Engineer: Which surface of the target does the binder cover?

Analyst: A patch near the N-terminus of a J domain-containing protein from Mucoromycotina, made of a loop and the helix that follows. It mixes acidic side chains with aromatic and aliphatic ones. Every complex here is a model, and the binding outcomes drawn from them are predictions, not measurements.

Engineer: Here is the target: MTTPDLETDAGLDKYFSQSEKHMEIDRVMASFKLDPFGILELPYGIPDQKSIKMAYRKKSLKIHPDKVDHPNAQEAFAKLKKAESDLADATQLQLLLDLIQEAKVDILKEKGEKVKMTAKPMPTTTSGDKAADTTVQPAGSLSVVDDDLYPYLTSEQGQRDIQARLKQLLIELELRRRRLMKRDMETEGAEARKVELAAKERKRKADEQKEWENSRETRVNSWRDFQKKGTKKKKVKKSTT

And the starting minibinder: MTLEELMIRILRKLMRRTSDLERMIRLLKPIAELISRQLDPEEAREFEALADAAVRALRRMRRRRRRRNRDDDD

Modelled complex:
């Protein structure tokens, strides 16, 4: 009936551990691709770069493809890595933070609250080379909702509401981006095709000129060879018609 | 050891790991599914039925806790 693993607490612990890994892989796979905060399970707000790295490290070690037999382990691992990379990119992080604040504002307005915004400095990315630059930093501030004034935003339901609204905003932004990208690809494709056709035409003309030049050389060489050999060598007479 | 005894051991281990009924409910079926893979088909069906019954019991316990927490807010 049972295996040796099932008869010991250590054997059962193995099944508990593997189950938790499978559940985490399934959660990551079900997470919205464009929301790194959801993927890494970070609170919606200005993140601490150390917290991002800790969340990524914990989750990636838990679901590492070498440690778990799950068909989606590799893809889930890649989603975690992309989520961390998106939060390390200052441009992408600023976009996400702006959308998170918009989501918070939308939720507070739906609840009838007056919304107070404050200015906060943009967090540094993983590079940490802020001190190497000039004192003028053009992308240095965010307009944020003060979570301390609106405790609903930090509640479990508030975080779910922020996630849902952020998802809507990200979908709308992604659809707009895809329409513009499709338009740009069609333009670039048309330009690339024109360049390719022009290159093919130049090559065709060059090949025709080279072939004509080679044919001239061949004709001259045949005439020269005919003069050198004389007429005494008679070719084998082939069959009658 | 019987399949019922195995399920009881799993439930005891869950209760030792957490007191959160939501977490127990989430963890029980995935664990049972992994264990079922080690069983022959007849045992696997019986064990999954035991797991379903255990999930129903945990959900009844959760509903009892939620009623106690909610009914104080008249």
């Amino acid at each position: 009936m049972t295996t040796p693993d099932l008869e010991t607490d250590a054997g059962l612990d193995k099944y508990f551990s593997q189950s938790e890994k499978h559940m985490e892989i399934d959660r990551v796979m079900a997470s919205f691709k464009l929301d790194p905060f959801g993927i890494l399970e970070l609170p919606y707000g200005i993140p601490d770069q150390k917290s991002i790295k800790m969340a990524y490290r914990k989750k990636s070690l838990k679901i590492h493809p070498d440690k778990v037999d799950h068909p989606n382990a590799q893809e889930a691992f890649a989603k975690l890595k992309k989520a961390e990379s998106d939060l390390a990119d200052a441009t992408q992080l600023q976009l996400l933070l702006d959308l998170i604040q918009e989501a918070k504002v939308d939720i507070l307005k739906e609840k009838g609250e007056k919304v107070k915004m404050t200015a906060k400095p943009m967090p540094t990315t993983t590079s940490g080379d802020k001190a190497a630059d000039t004192t003028v930093q053009p992308a240095g501030s965010l307009s944020v909702v003060d979570d301390d004034l609106y405790p609903y935003l930090t509640s479990e339901q508030g975080q779910r509401d922020i996630q849902a609204r952020l998802k809507q905003l990200l979908i709308e932004l992604e659809l707009r981006r895809r329409r513009l990208m499709k338009r740009d690809m069609e333009t670039e494709g048309a330009e690339a095709r024109k360049v390719e056709l022009a290159a093919k035409e130049r090559k065709r003309k060059a090949d025709e000129q080279k072939e004509w030049e080679n044919s001239r050389e061949t004709r001259v060489n045949s005439w020269r060879d005919f003069q050198k050999k004389g007429t005494k060598k008679k070719k084998v007479k082939k069959s009658t018609t | 050891m019987t399949l019922e005894e195995l399920m009881i051991r799993i439930l005891r281990k869950l209760m030792r790991r957490t007191s959160d009924l939501e977490r127990m409910i989430r963890l029980l079926k995935p664990i049972a599914e992994l264990i079922s893979r080690q069983l022959d088909p007849e045992e696997a069906r019986e064990f999954e039925a035991l797991a379903d019954a255990a999930v129903r019991a945990l959900r009844r316990m959760r509903r009892r806790r939620r009623r106690r927490n909610r009914d104080d807010d008249d």

How do they meet?

Analyst: The binder's first helix sets R9, K13 and R17 against the target's acidic D9, D13 and E20, with binder I10 and L14 on target F16. Its second helix runs past the target's M23, S19 and Y15.

Engineer: The first step puts P30K and I35E into the binder's second helix. What happens?

Analyst: It ranks far worse, with no reliable placement on the target. Binder P30 originally rests on target M23, and I35 on target L6 and Y15. Both substitutions bring charge to greasy contacts, which may be the trouble.

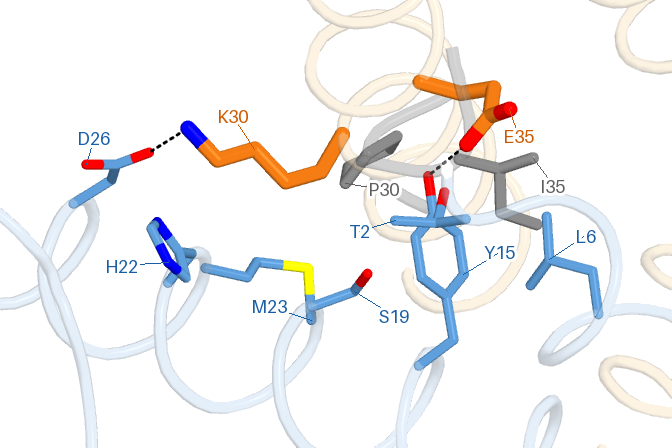
Binder substitutions I35E and P30K near target L6, Y15 and M23, with old side chains gray, new ones orange and target residues blue. Dashes in these pictures mark polar contacts in a single prediction; the description keeps to bonds found in a majority of the models.

Engineer: What about L3I and I10P in the first helix, with E43Q in the third?

Analyst: Far worse in the ranking, and the binding mode is uncertain. Of these binder residues, only I10 has a steady contact to lose, on target F16. Proline also lacks the backbone NH that a helix needs, making it my main suspect.

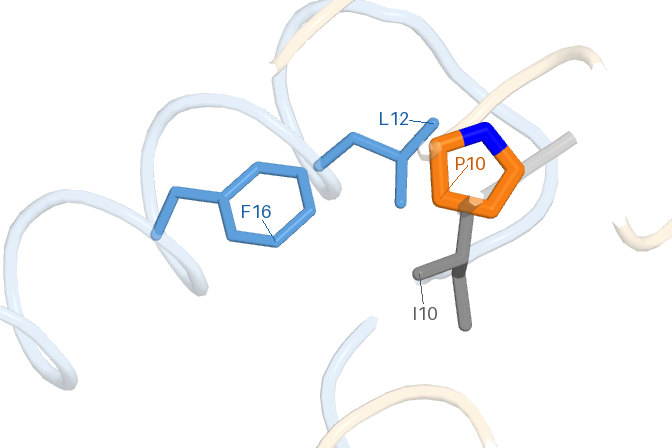
I10P beside target L12 and F16.

Engineer: And L6Y and I10T in the first helix, plus P30L?

Analyst: That ranks far worse, without a dependable pose. In the starting design, binder L6, I10 and P30 touch target L6, F16 and M23 respectively. Extra bulk at 6 or 30, or polarity at 10, could spoil the fit.

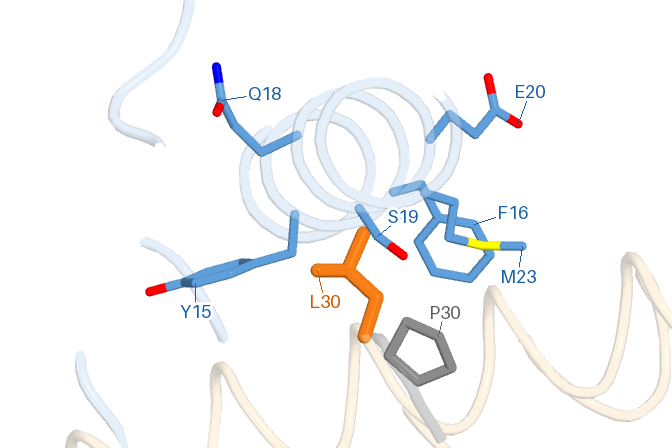
P30L near target S19 and M23, with the variant overlaid on the earlier pose.

Engineer: Suppose we combine M1D, L27F and E43M.

Analyst: The design ranks far worse and finds no clear position. Aspartate at the binder's tip may repel target E7, which M1 touches. Phenylalanine may crowd the second helix where L27 meets target M23.

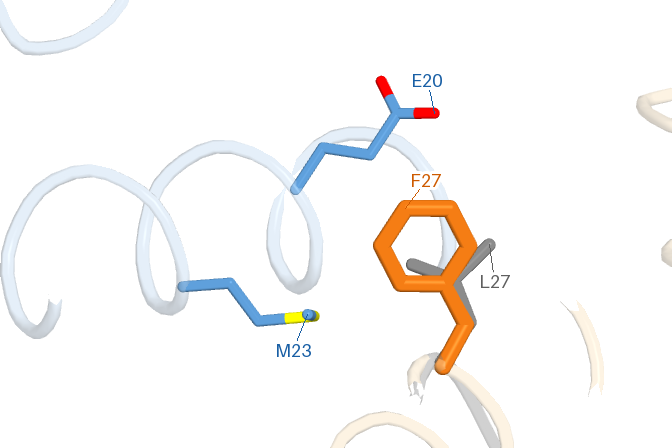
L27F beside target E20 and M23.

Engineer: How about L39D, in the loop after the second helix, with E43D?

Analyst: It too ranks far worse, with its placement unresolved. Neither original residue touches the target steadily, so the contacts don't explain this.

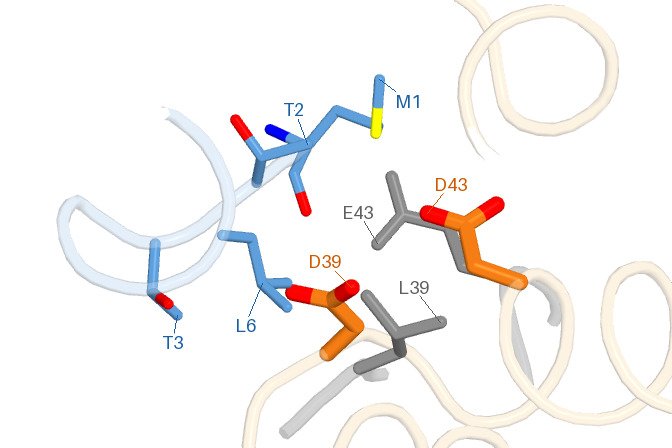
L39D and E43D with target T2, T3 and L6, the variant overlaid on the earlier pose.

Engineer: What if I35E comes with L39F and E43R?

Analyst: The ranking is far worse, and no convincing complex emerges. Only binder I35 starts with steady target contacts. Glutamate plausibly sits badly against target L6 and Y15, though this substitution never appears alone.

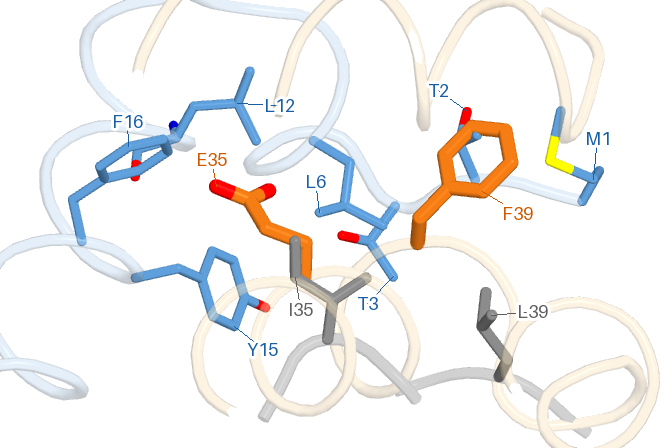
I35E and L39F near target L6 and Y15, with the variant overlaid on the earlier pose.

Engineer: Take R9Y and R17T, with E43W.

Analyst: Together they rank far worse and leave the pose in doubt. Binder R9 forms a salt bridge with target D9 and hydrogen-bonds to the target's L6 backbone, while R17 pairs with target D13 and E20. Removing positive charge from this acidic stretch is a likely cause.

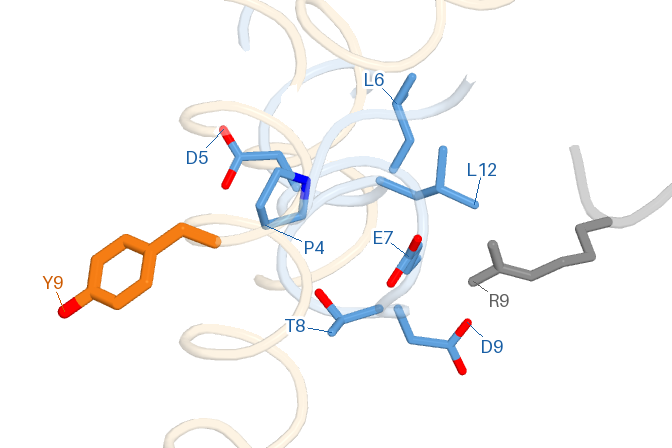
R9Y near target L6, D9 and L12, with the variant overlaid on the earlier pose.

Engineer: And L27F with I35P?

Analyst: This ranks worse, again lacking a trustworthy pose. Proline may distort the second helix where I35 meets target L6 and Y15, and the ring may fit target M23 less well than leucine. The starting design remains the best design so far.

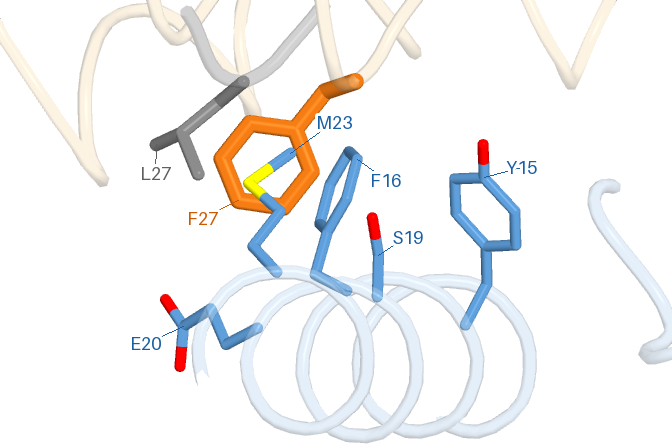
L27F among target F16, S19, E20 and M23.

Engineer: What do R23Y and P30T do in the second helix?

Analyst: They rank far better. Binder Y23 trades arginine's salt bridge with target E20 for a hydrogen bond, and also lies against target M23. T30 keeps proline's contact with target M23 and adds S19. Binder L27 now reaches target F16, S19 and E20, although R17 loses its bridge to target D13. Removing proline may let the helix settle closer, but the credit belongs to the pair. Both carry forward.

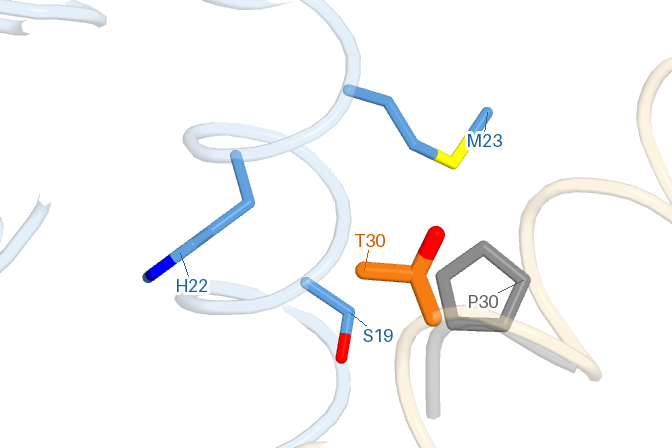
P30T beside target S19, H22 and M23.

Engineer: On that new background, L27A and L34Y, in the same helix?

Analyst: They rank far worse than the best design so far. Alanine keeps only target M23, giving up F16, S19 and E20. Tyrosine holds target Y15 and Q18 but loses S19 and H22, and binder I31's backbone hydrogen bond to target S19 disappears. The leucines seem to fill this surface better.

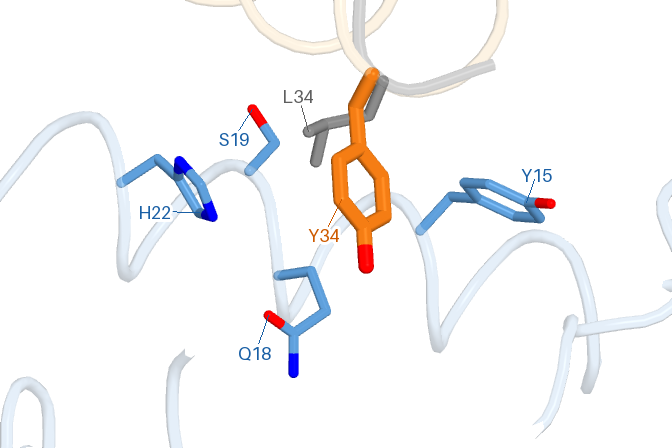
L34Y with target Y15, Q18, S19 and H22.

Engineer: Consider K13R in the first helix, with I31S and Q38D in the second.

Analyst: That ranks better. R13 keeps lysine's salt bridges to target D9 and D13, while letting go of L12. S31 gives up isoleucine's contact with target Y15 but adds a side-chain hydrogen bond to S19. D38 still touches target T3 and Y15, and now hydrogen-bonds to that tyrosine. Binder R17 also regains target D13 and bonds to S17. The richer polar network probably helps, though no substitution is isolated. All three join the best design so far.

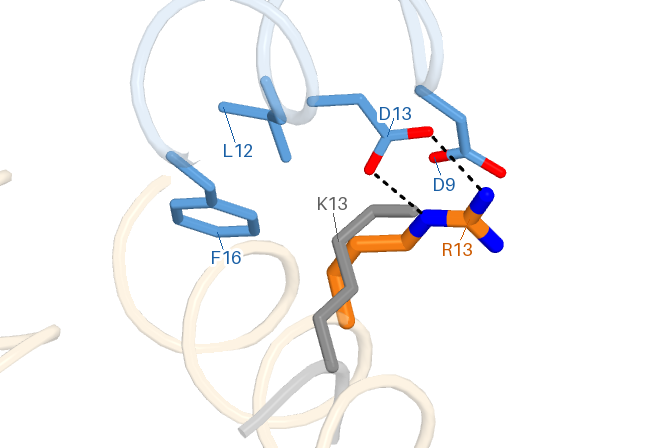
K13R with target D9, L12, D13 and F16.

Engineer: From there, M1I, R9Y and Y23H?

Analyst: The result ranks far worse. I1 touches target E7 as methionine does. Y9 hydrogen-bonds to target D9, but loses arginine's salt bridge and its bond to the target's L6 backbone. The smaller H23 only grazes target E20 and M23. Either loss could matter.

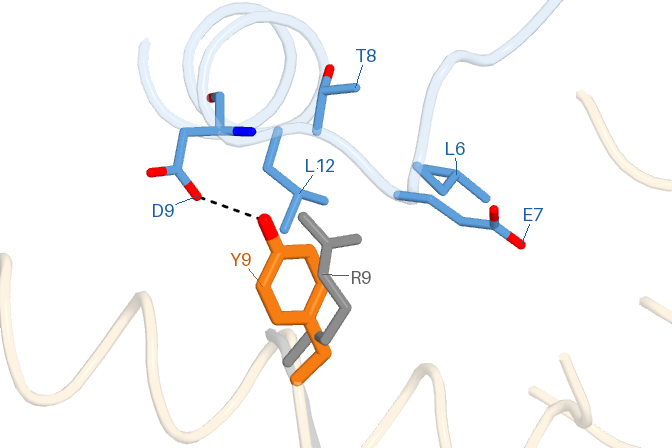
R9Y alongside target L6, E7, D9 and L12.

Engineer: How do I10W and L27Y fare?

Analyst: They rank far worse, despite new contacts. W10 adds target Y15 to L12 and F16, and Y27 adds target E20 and a hydrogen bond to the F16 backbone. Meanwhile binder R9 loses its hold on target L6 and L12, and R17 its bond to target S17. The big rings may displace their neighbours.

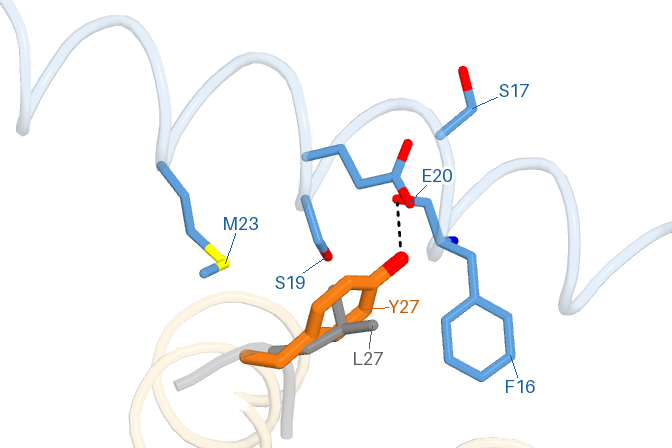
L27Y near target F16, S19, E20 and M23.

Engineer: And L14I in the first helix with R26E in the second?

Analyst: The ranking is about level, so neither is kept. Isoleucine covers target F16 as leucine does. Binder R26 only brushes target M23, and glutamate rests against it, suggesting that this position tolerates either charge.

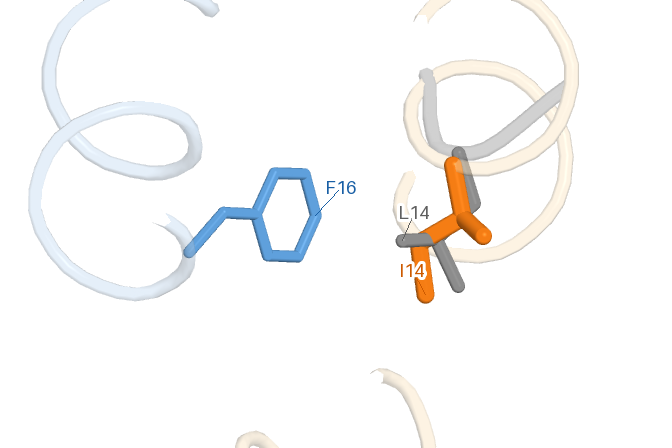
L14I beside target F16.

Engineer: What about M1I, R13N and I35F?

Analyst: That combination ranks far worse. I1 still meets target E7, and F35 still meets target L6 and Y15. But neutral N13, though touching target L12 and F16, drops the salt bridges to D9 and D13. Binder R16 picks up target D9, apparently without compensating, and binder S31's backbone bond moves from target S19 to Y15.

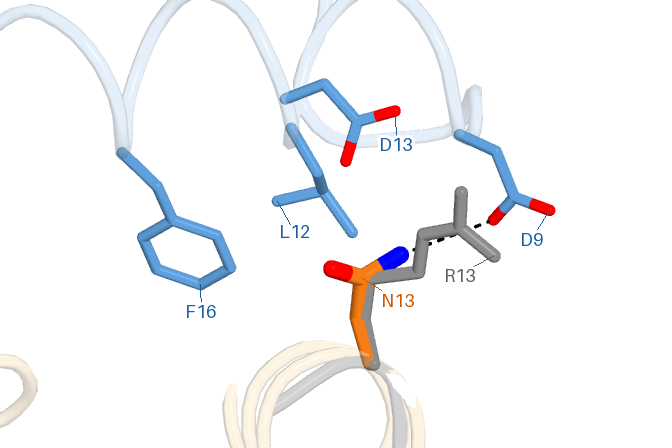
R13N with target D9, L12, D13 and F16.

Engineer: Suppose the first helix takes L14Q and R17Y.

Analyst: It ranks far worse, and the binder shifts. Both original residues touch target F16, and R17 also engages target D13, S17 and E20. Now Q14 skims target S143 and Y17 lies on target M117. Losing both a greasy contact and a charge may unseat the helix.

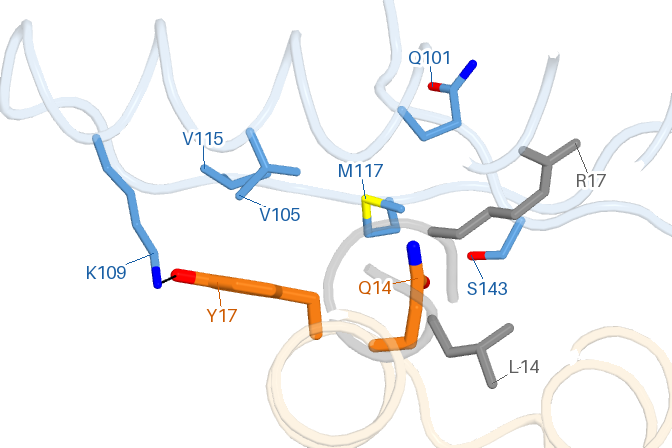
R17Y and L14Q near target M117 and S143, with the old binder overlaid on the new pose.

Engineer: And I10P with R13I?

Analyst: Far worse is how that ranks, with no credible placement. Proline probably disrupts the helix where I10 covers target L12 and F16, and isoleucine cannot replace R13's charge pairing with target D9 and D13.

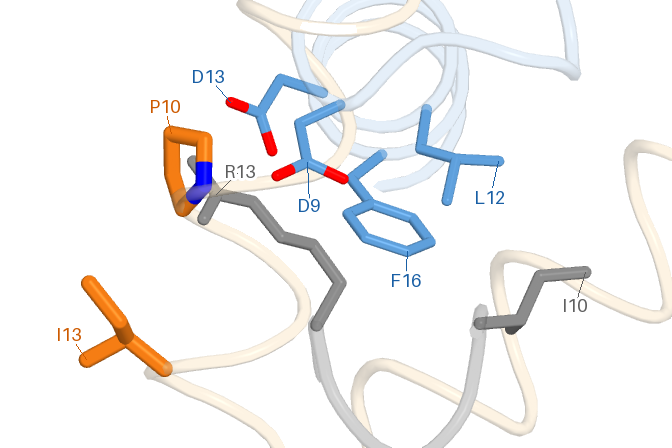
R13I and I10P near target D9, L12, D13 and F16, with the variant overlaid on the earlier pose.

Engineer: What about I10V with L14I?

Analyst: They rank about the same as the best design so far, which stays. V10 retains target L12 and F16, and I14 retains F16. Binder R17 and L27 lose target S17 and S19 respectively, at no evident cost. Similar aliphatic side chains appear acceptable here.

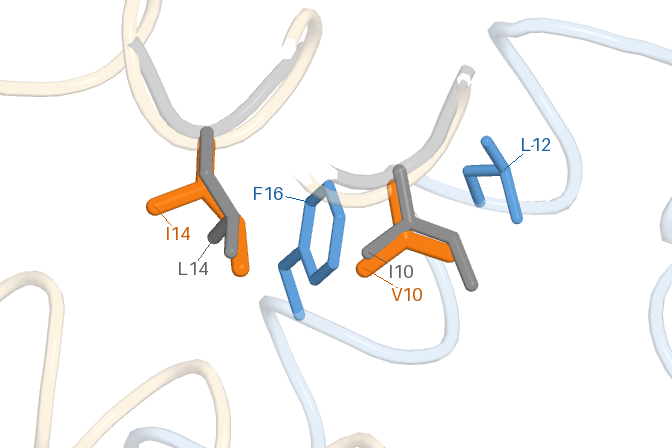
I10V and L14I against target L12 and F16.

Engineer: Which design is best overall?

Analyst: The one carrying K13R, R23Y, P30T, I31S and Q38D. It ranks far better than the start, and its predicted interface is confident.

Its sequence is: MTLEELMIRILRRLMRRTSDLEYMIRLLKTSAELISRDLDPEEAREFEALADAAVRALRRMRRRRRRRNRDDDD

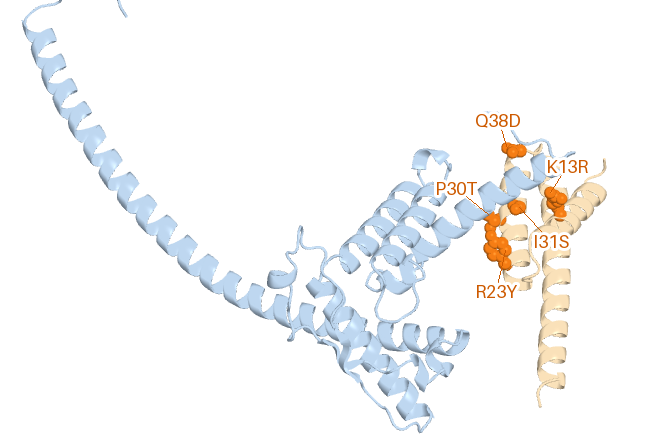
The whole final complex, with the target pale blue, the binder pale orange and side chains that differ from the start as orange spheres.

Engineer: So what does this target want from a binder?

Analyst: The predictions favor positive side chains at binder positions 9, 13 and 17, facing the target's D9, D13 and E20. Around target F16, they favor modest aliphatic residues: isoleucine or valine at 10, leucine or isoleucine at 14, and leucine at 27.

Along the second helix, they favor tyrosine at 23 against target E20 and M23, small hydroxyl side chains at 30 and 31 by target S19, and aspartate at 38 bonding to target Y15. Binder L34 and I35 supply greasy contact around that same tyrosine.

The predictions count against neutralizing the basic row, adding proline within the contact helices, putting charge at 35, and placing large rings at 10, 27 or 34 or alanine at 27. Because the substitutions come in groups, these are patterns across designs, and the share of any single residue stays uncertain.